# Side-chain substitutions in a minibinder against a Cupriavidus nuclear transport factor 2 family protein

The target was a nuclear transport factor 2 family protein from Cupriavidus.

Target sequence: MNRRNVLVLAATSVAGLHAAGASAQQSSGIEAIKAANQAFYAALSARDTKAMVALWANKPYVVNIGPRSKTVAVGYADAVSGYWPAAFDAFSEMAVSPASIDQVQTDGKLAWVIGTESAVLQPRAGGEALKFETFFTNIFEKNGSRWLLVSHHAQVIPK

Starting minibinder sequence: MRVVIVRFRGRPIAAVYIPDDGDEPVVVYFYDGRYKAERVRDLREFFRELAREYGVDDINDDLTIEVID

The two are predicted to dock like this:
């Protein structure tokens, strides 16, 4: 970390990469990643299939592991276009939002957001709402000017 | 982007996301009690260390990988 431009804006540590404007671009990139992460939780809580599937990269390597999943869904059909309608059908209400954001990082092409979620899910079949917290990791890939999801993983935090 | 799914005795334990252009991969762990995503500087050493963590010498019948392009 010996570059002024990196440091000016933390910049650059990004890893040892460098430029006078690097920190400003990095900060702008971080805000776009945070916005993409917020959009995911908005679509999830609205149970909006169209909005949700539009947030994901249409790629064979996308991954989805929900808090109740026993397997890893891989590929757009299983992880995204089939996954989210089924999840939204299983619950009549889904109140899921970040409780904390612990890490937001990027190398300019891949980004990850790590934190915790607070979730209240009402099964459509009835019964009591499921209330729990998770650790989450969301990974995004840059596609043009957009950050698209390539991985969502949520893991229930034991009490 | 290339993705490697790592399984131990059939259970997925990690996904490694490998960019096409040689940028550092990112690993996501699926193990209970661990939600970490971290950069991987050296894939060979990563897999060697992961194998050691699971009590095996290398990728084998118990610790398997699936590569998705």
């Amino acid at each position: 970390m010996n570059r002024r431009n990196v440091l000016v804006l933390a910049a650059t540590s990004v890893a040892g990469l460098h430029a006078a404007g690097a920190s400003a671009q990095q900060s702008s990139g971080i805000e776009a990643i945070k916005a993409a992460n917020q959009a995911f939780y908005a679509a999830l809580s609205a149970r909006d299939t169209k909005a949700m599937v539009a947030l994901w990269a249409n790629k064979p390597y996308v991954v989805n592991i929900g808090p109740r999943s026993k397997t890893v869904a891989v590929g757009y059909a299983d992880a995204v276009s089939g996954y989210w309608p089924a999840a939204f059908d299983a619950f009549s209400e889904m109140a899921v939002s970040p409780a904390s954001i612990d890490q937001v990082q990027t190398d300019g092409k891949l980004a990850w957001v790590i934190g915790t979620e607070s979730a209240v899910l009402q099964p459509r079949a009835g019964g009591e709402a499921l209330k729990f917290e998770t650790f989450f990791t969301n990974i995004f890939e840059k596609n043009g000017s957009r950050w698209l999801l390539v991985s969502h993983h949520a893991q229930v935090i034991p009490k | 982007m290339r993705v490697v799914i790592v399984r131990f005795r059939g259970r997925p334990i990690a996904a490694v996301y490998i960019p096409d252009d040689g940028d550092e991969p990112v690993v996501v762990y699926f193990y209970d009690g661990r939600y970490k995503a971290e950069r991987v500087r050296d894939l060979r050493e990563f897999f060697r260390e992961l194998a050691r963590e699971y009590g095996v010498d290398d990728i084998n019948d118990d610790l398997t990988i699936e590569v998705i392009d």

All structures and effects on binding described here were computed, not measured, and may be mistaken.

(1) The first candidate carried V26P, in a binder loop where valine had rested against the target's L110 and W112. It ranked far better than the starting design and became the template for further substitutions. Proline made no lasting contact, but the pose shifted: the binder's Y17 left target V63 and S151 for L110, and its E24 came alongside target D107. The gain probably arose from this reseating, perhaps because proline restricted the loop's backbone.

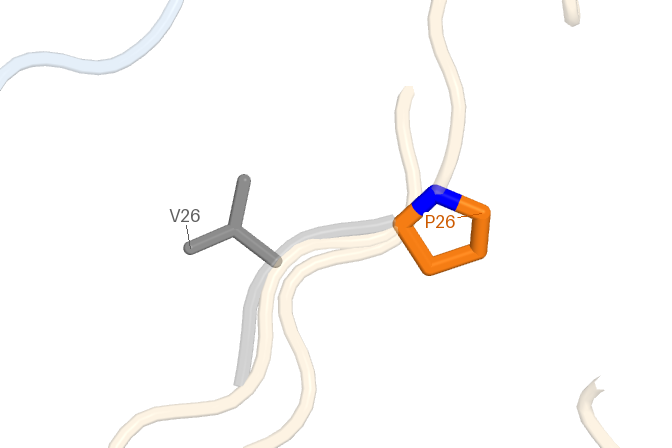
V26P, with the old binder laid onto the new pose, the old side chain gray and the new one orange; target residues, blue in these close-ups, are too distant to be drawn here. Only one of the repeated predictions is pictured each time, with dashes for its possible hydrogen bonds; some don't hold up in repeat predictions, and the text doesn't count them.

(2) I5L and Y35D were made together. In the binder's first strand, I5 had touched target V74, while loop residue Y35 had lain against target F135 and Q155, hydrogen-bonding to the latter. The predicted effect was negative. Leucine still reached V74, but aspartate only grazed Q155. Loss of the aromatic ring was the likelier cause, although neither substitution was tested alone.

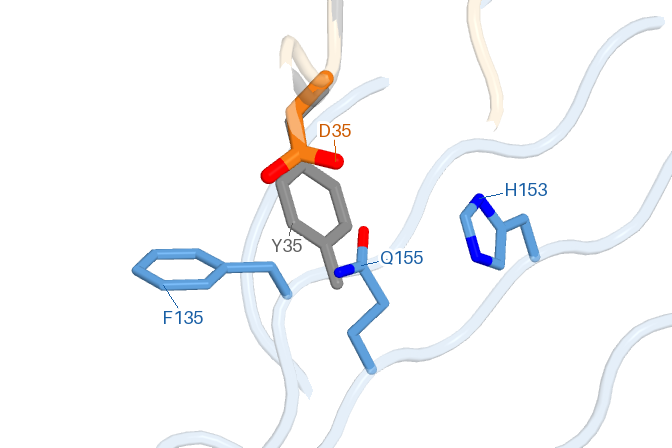
Y35D with target residues F135, H153 and Q155.

(3) V27F enlarged a residue in the binder's third strand that sat against target L110 and W112. The calculation strongly disfavored it. Phenylalanine kept both partners, and the binder's R39 gained a salt bridge to target D107, but its A37 lost touch with W112. The ring may have been too bulky, prising the neighboring strand off the target.

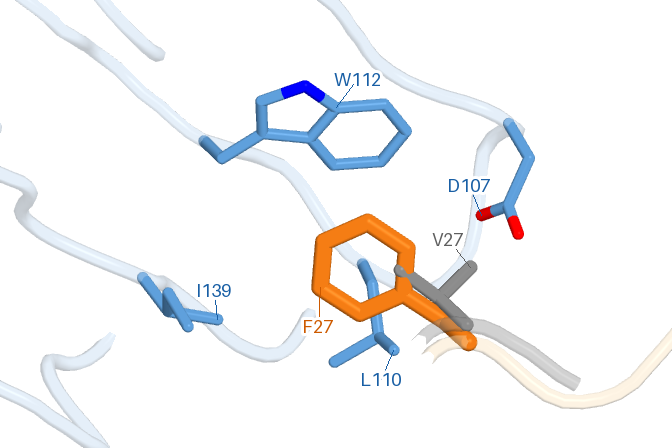
V27F with target residues D107, L110, W112 and I139.

(4) The next candidate combined I5V with P19F. The binder's I5 had met target V74, and loop residue P19 had just brushed target K109. The pair ranked worse. Phenylalanine spread over target D107, K109 and L110, whereas the shorter valine had no steady partner and the binder's Y17 lost target V150. These losses may have outweighed the added surface, but the substitutions could not be judged separately.

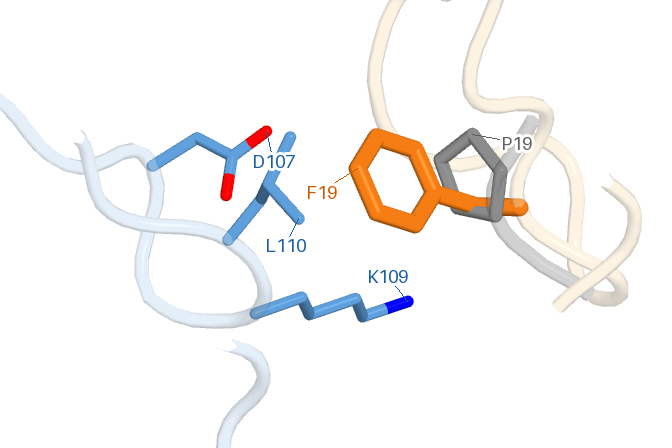
P19F with target residues D107, K109 and L110.

(5) E24Y replaced a binder loop glutamate that lay against target D107, despite their like charges. It was expected to hurt binding. Tyrosine contacted target D107 and K109, but the salt bridge from the binder's D21 to K109 disappeared. Relieving the repulsion apparently did not repay the loss of that ion pair.

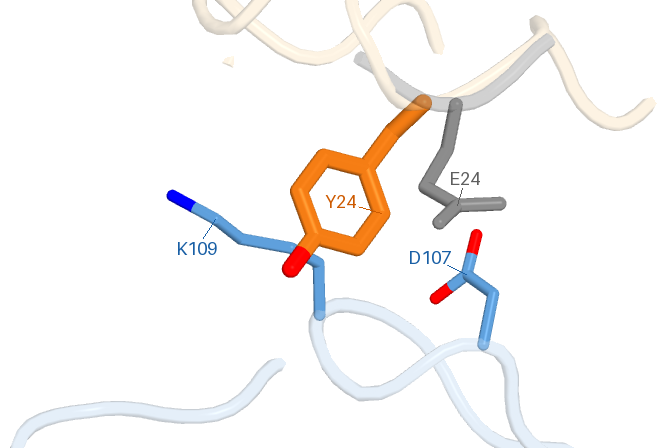
E24Y with target residues D107 and K109.

(6) R11E reversed a charge in the binder's second strand, where arginine had hydrogen-bonded to the backbone of target K70. This candidate was inferior by the score. Glutamate found no stable partner, and the binder's Y17 lost target V150. Arginine can donate a hydrogen bond to a backbone carbonyl and glutamate cannot, which probably contributed.

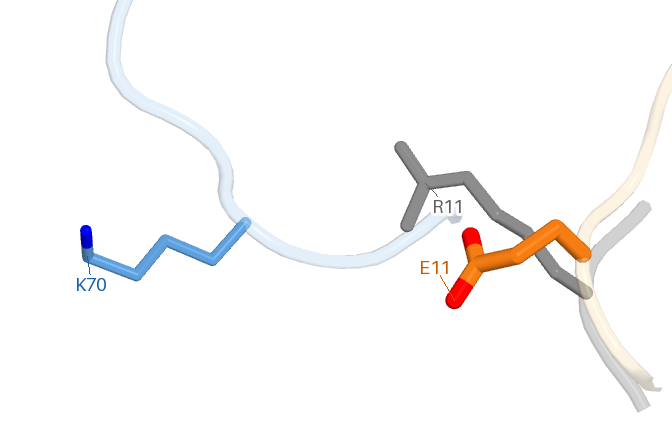
R11E with target residue K70.

(7) V3I added a methylene group to a residue in the binder's first strand that leaned on target Y61. The predicted effect was strongly negative. Isoleucine still touched Y61, while the binder's Y17 again parted from target V150. A tight fit was possible, but the contacts did not explain so large a penalty.

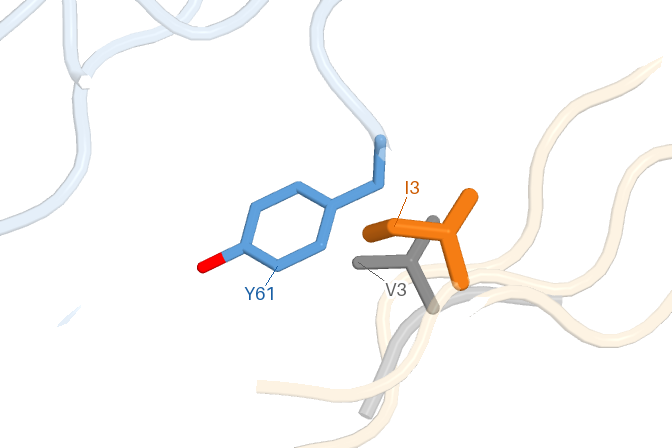
V3I with target residue Y61.

(8) Y31E put an acid in place of a binder loop tyrosine that covered target V63 and I65. The candidate ranked far worse. The calculation could no longer place the binder reliably, probably because a carboxylate was costly to bury against these aliphatic side chains and could not replace the ring's surface.

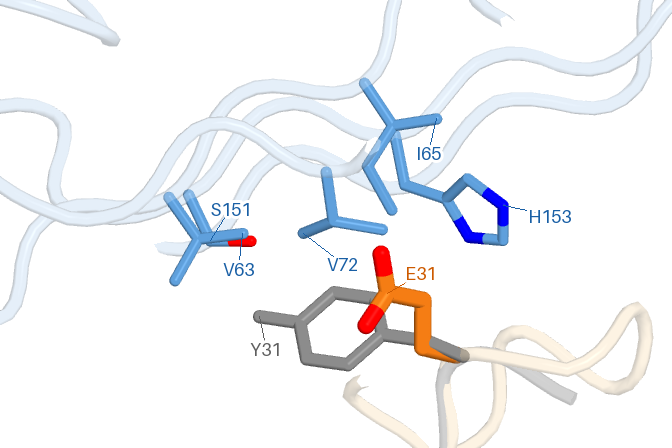
Y31E laid onto the template's pose, with target residues V63, I65, V72, S151 and H153.

(9) Y31K placed the opposite charge at the same binder position, where tyrosine met target V63 and I65. It was strongly disfavored by the calculation, and no dependable binding arrangement emerged. The similar response to either charge suggested that this patch needed an uncharged, largely hydrophobic partner.

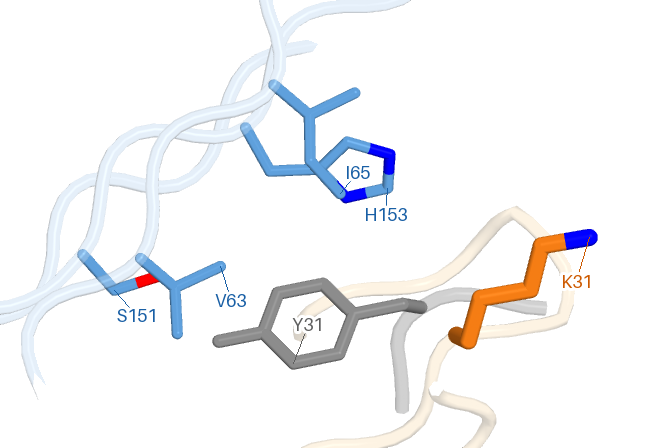
Y31K laid onto the template's pose, with target residues V63, I65, S151 and H153.

(10) P12Y altered a proline in the binder's second strand that touched target V72. The predicted effect was about neutral, and the template was retained. Tyrosine reached target V63 and V74 as well as V72, so broader contact was not sufficient in itself. Giving up proline's rigidity may have offset any gain.

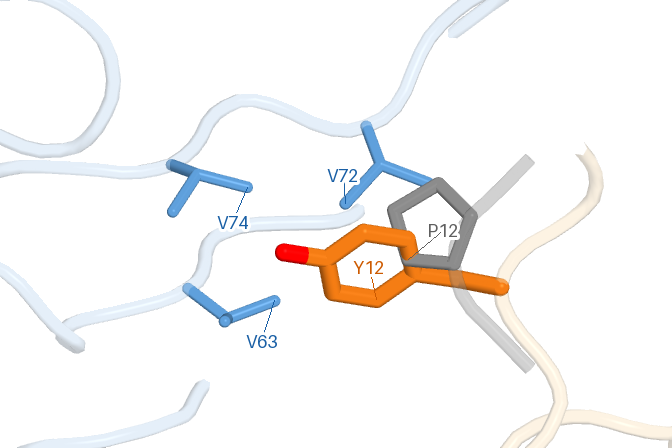
P12Y with target residues V63, V72 and V74.

(11) Y35N was paired with A37Y. The binder's Y35 had contacted target F135 and hydrogen-bonded to Q155, while A37, in its fourth strand, had adjoined target W112. Together they were expected to hurt. Asparagine kept a hydrogen bond to Q155 and touched H153, but abandoned F135. The new tyrosine hydrogen-bonded to target Q103, Q105 and W112 and lay against W112 and I114. Losing the ring at binder position 35 may have outweighed these additions, though crowding at 37 was not excluded.

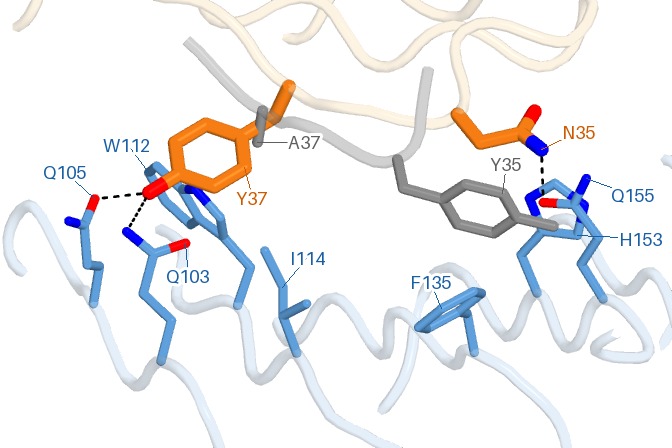
Y35N and A37Y with target residues Q103, Q105, W112, I114, F135, H153 and Q155.

(12) P19Y changed the binder loop proline that only skimmed target K109. The candidate was superior by the score and became the template. Tyrosine settled against target D107, K109 and L110 and hydrogen-bonded to D107. A ring with a polar tip plausibly suited this partly charged, partly hydrophobic surface. Phenylalanine had lacked that hydrogen bond, although its pairing with I5V clouded the comparison.

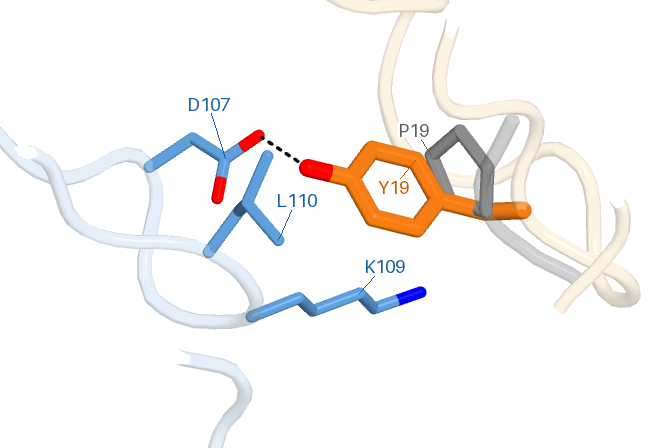
P19Y with target residues D107, K109 and L110.

(13) Y19W enlarged the binder's newly installed ring, which had contacted target D107, K109 and L110. The substitution was expected to hurt considerably. Tryptophan kept a hydrogen bond to D107 and still touched K109 and L110, but no longer nestled against D107. Shape thus seemed to matter alongside hydrogen bonding, though this modest difference hardly accounted for the size of the effect.

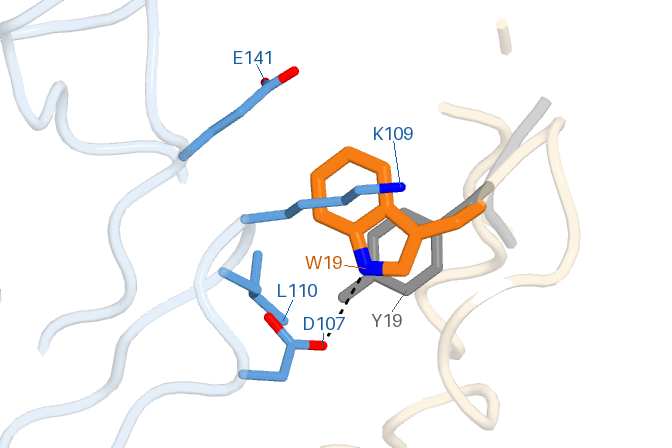
Y19W with target residues D107, K109, L110 and E141.

(14) Y17F and Y31F each removed a hydroxyl from the binder. Y17, in the second strand, had lain on target L110, I139 and V150; Y31 had touched target V63, I65 and H153 and hydrogen-bonded to S151. The calculation disfavored the pair. F17 kept its partners, whereas F31 lost S151 and exchanged H153 for V72. Elsewhere, the binder's I5 met target V74 and its R39 formed a salt bridge with D107. The missing bond to S151 was the most evident explanation, but it was not isolated.

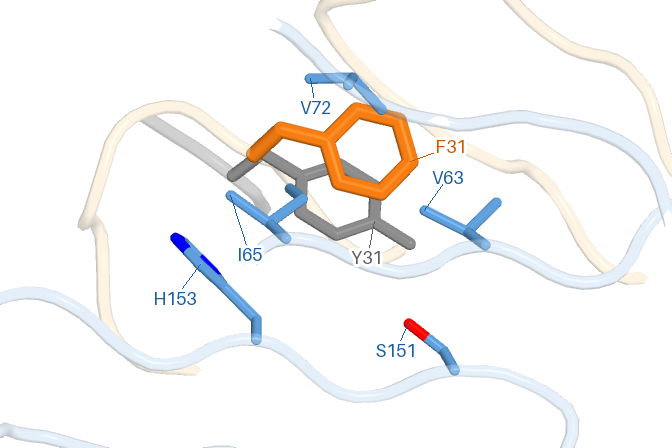
Y31F with target residues V63, I65, V72, S151 and H153.

(15) Y35F was combined with I68V. In this template, the binder's Y35 lay along target F135, F136, H153 and Q155, hydrogen-bonding to H153 and to Q155, including its backbone. I68, in the binder's last strand, touched target P60 and Y61. The predicted effect was positive, and both substitutions entered the template. Phenylalanine gave up the hydrogen bonds but kept the other contacts and added A154, while valine retained P60 and Y61. The ring seemed to matter more than its hydroxyl, although either substitution could have supplied the gain.

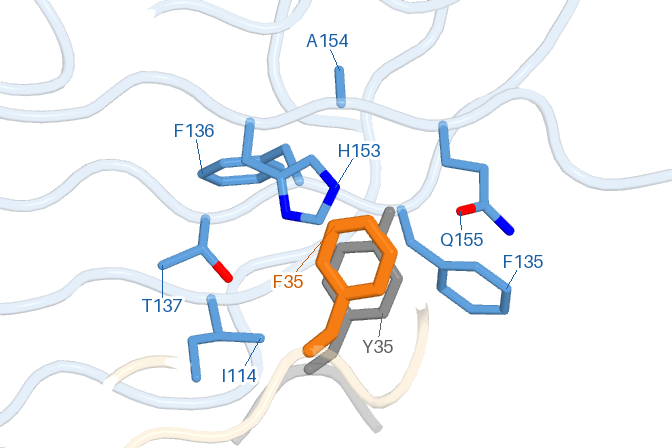
Y35F with target residues I114, F135, F136, T137, H153, A154 and Q155.

(16) V3A and V68Q changed binder valines that both met target Y61, with V68 also touching P60. This candidate was far inferior by the score, and its position on the target became uncertain. Shrinking one side chain and making the other polar probably stripped hydrophobic cover from Y61, but their separate shares were unknown.

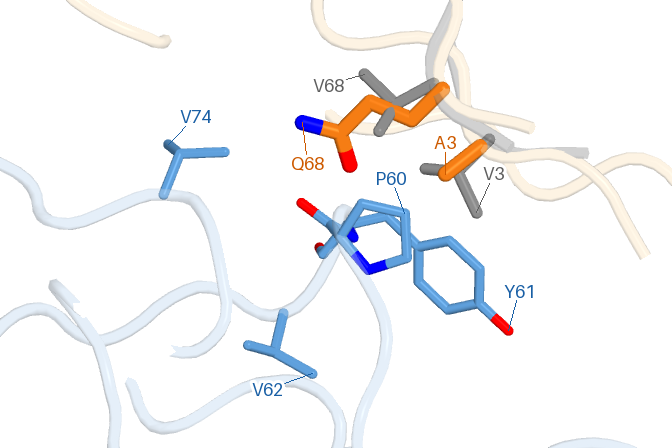
V68Q and V3A laid onto the template's pose, with target residues P60, Y61, V62 and V74.

(17) Y17A removed the binder ring that spanned target L110, I139 and V150. It ranked far worse, with no trustworthy pose for the complex. A methyl group presumably could not fill this hydrophobic site, which pointed to Y17 as an anchor.

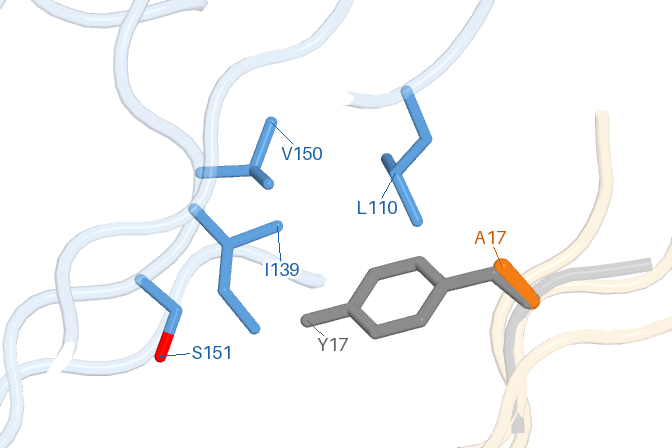
Y17A laid onto the template's pose, with target residues L110, I139, V150 and S151.

The best design overall was candidate 15, carrying V26P, P19Y, Y35F and I68V. It ranked far better than the start, and its interface was predicted with confidence.

Final sequence: MRVVIVRFRGRPIAAVYIYDDGDEPPVVYFYDGRFKAERVRDLREFFRELAREYGVDDINDDLTIEVVD

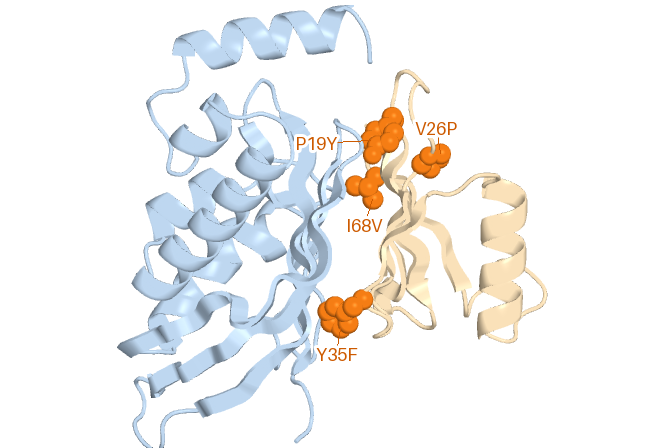
The final complex, with the target pale blue, the binder pale orange and the side chains that differ from the start as orange spheres.

The predictions favored a binder that laid aromatic rings across the target's strands: Y17 on target L110, I139 and V150; Y31 on V63 and I65, with its hydroxyl reaching S151; and F35 beside F135, F136 and H153 to Q155. The binder's Y29, never varied, also hydrogen-bonded to target T137 and H153. Compact valines suited binder position 27, against target L110 and W112, and positions 3 and 68, against Y61. Proline at binder position 26 was favored, apparently for its effect on the pose. At the target's charged loop, the preferred arrangement had the binder's Y19 hydrogen-bonded to D107 and its D21 paired with K109.

The calculation disfavored either charge at binder position 31, removal of the ring at 17, reversal of the charge at 11, tyrosine at 24, tryptophan at 19 and larger side chains at 3 or 27. Small polar residues at 35 and the loss of hydrophobic cover on target Y61 also fared poorly, though only in paired substitutions. Added contacts were generally not favored when they came at the expense of existing ones.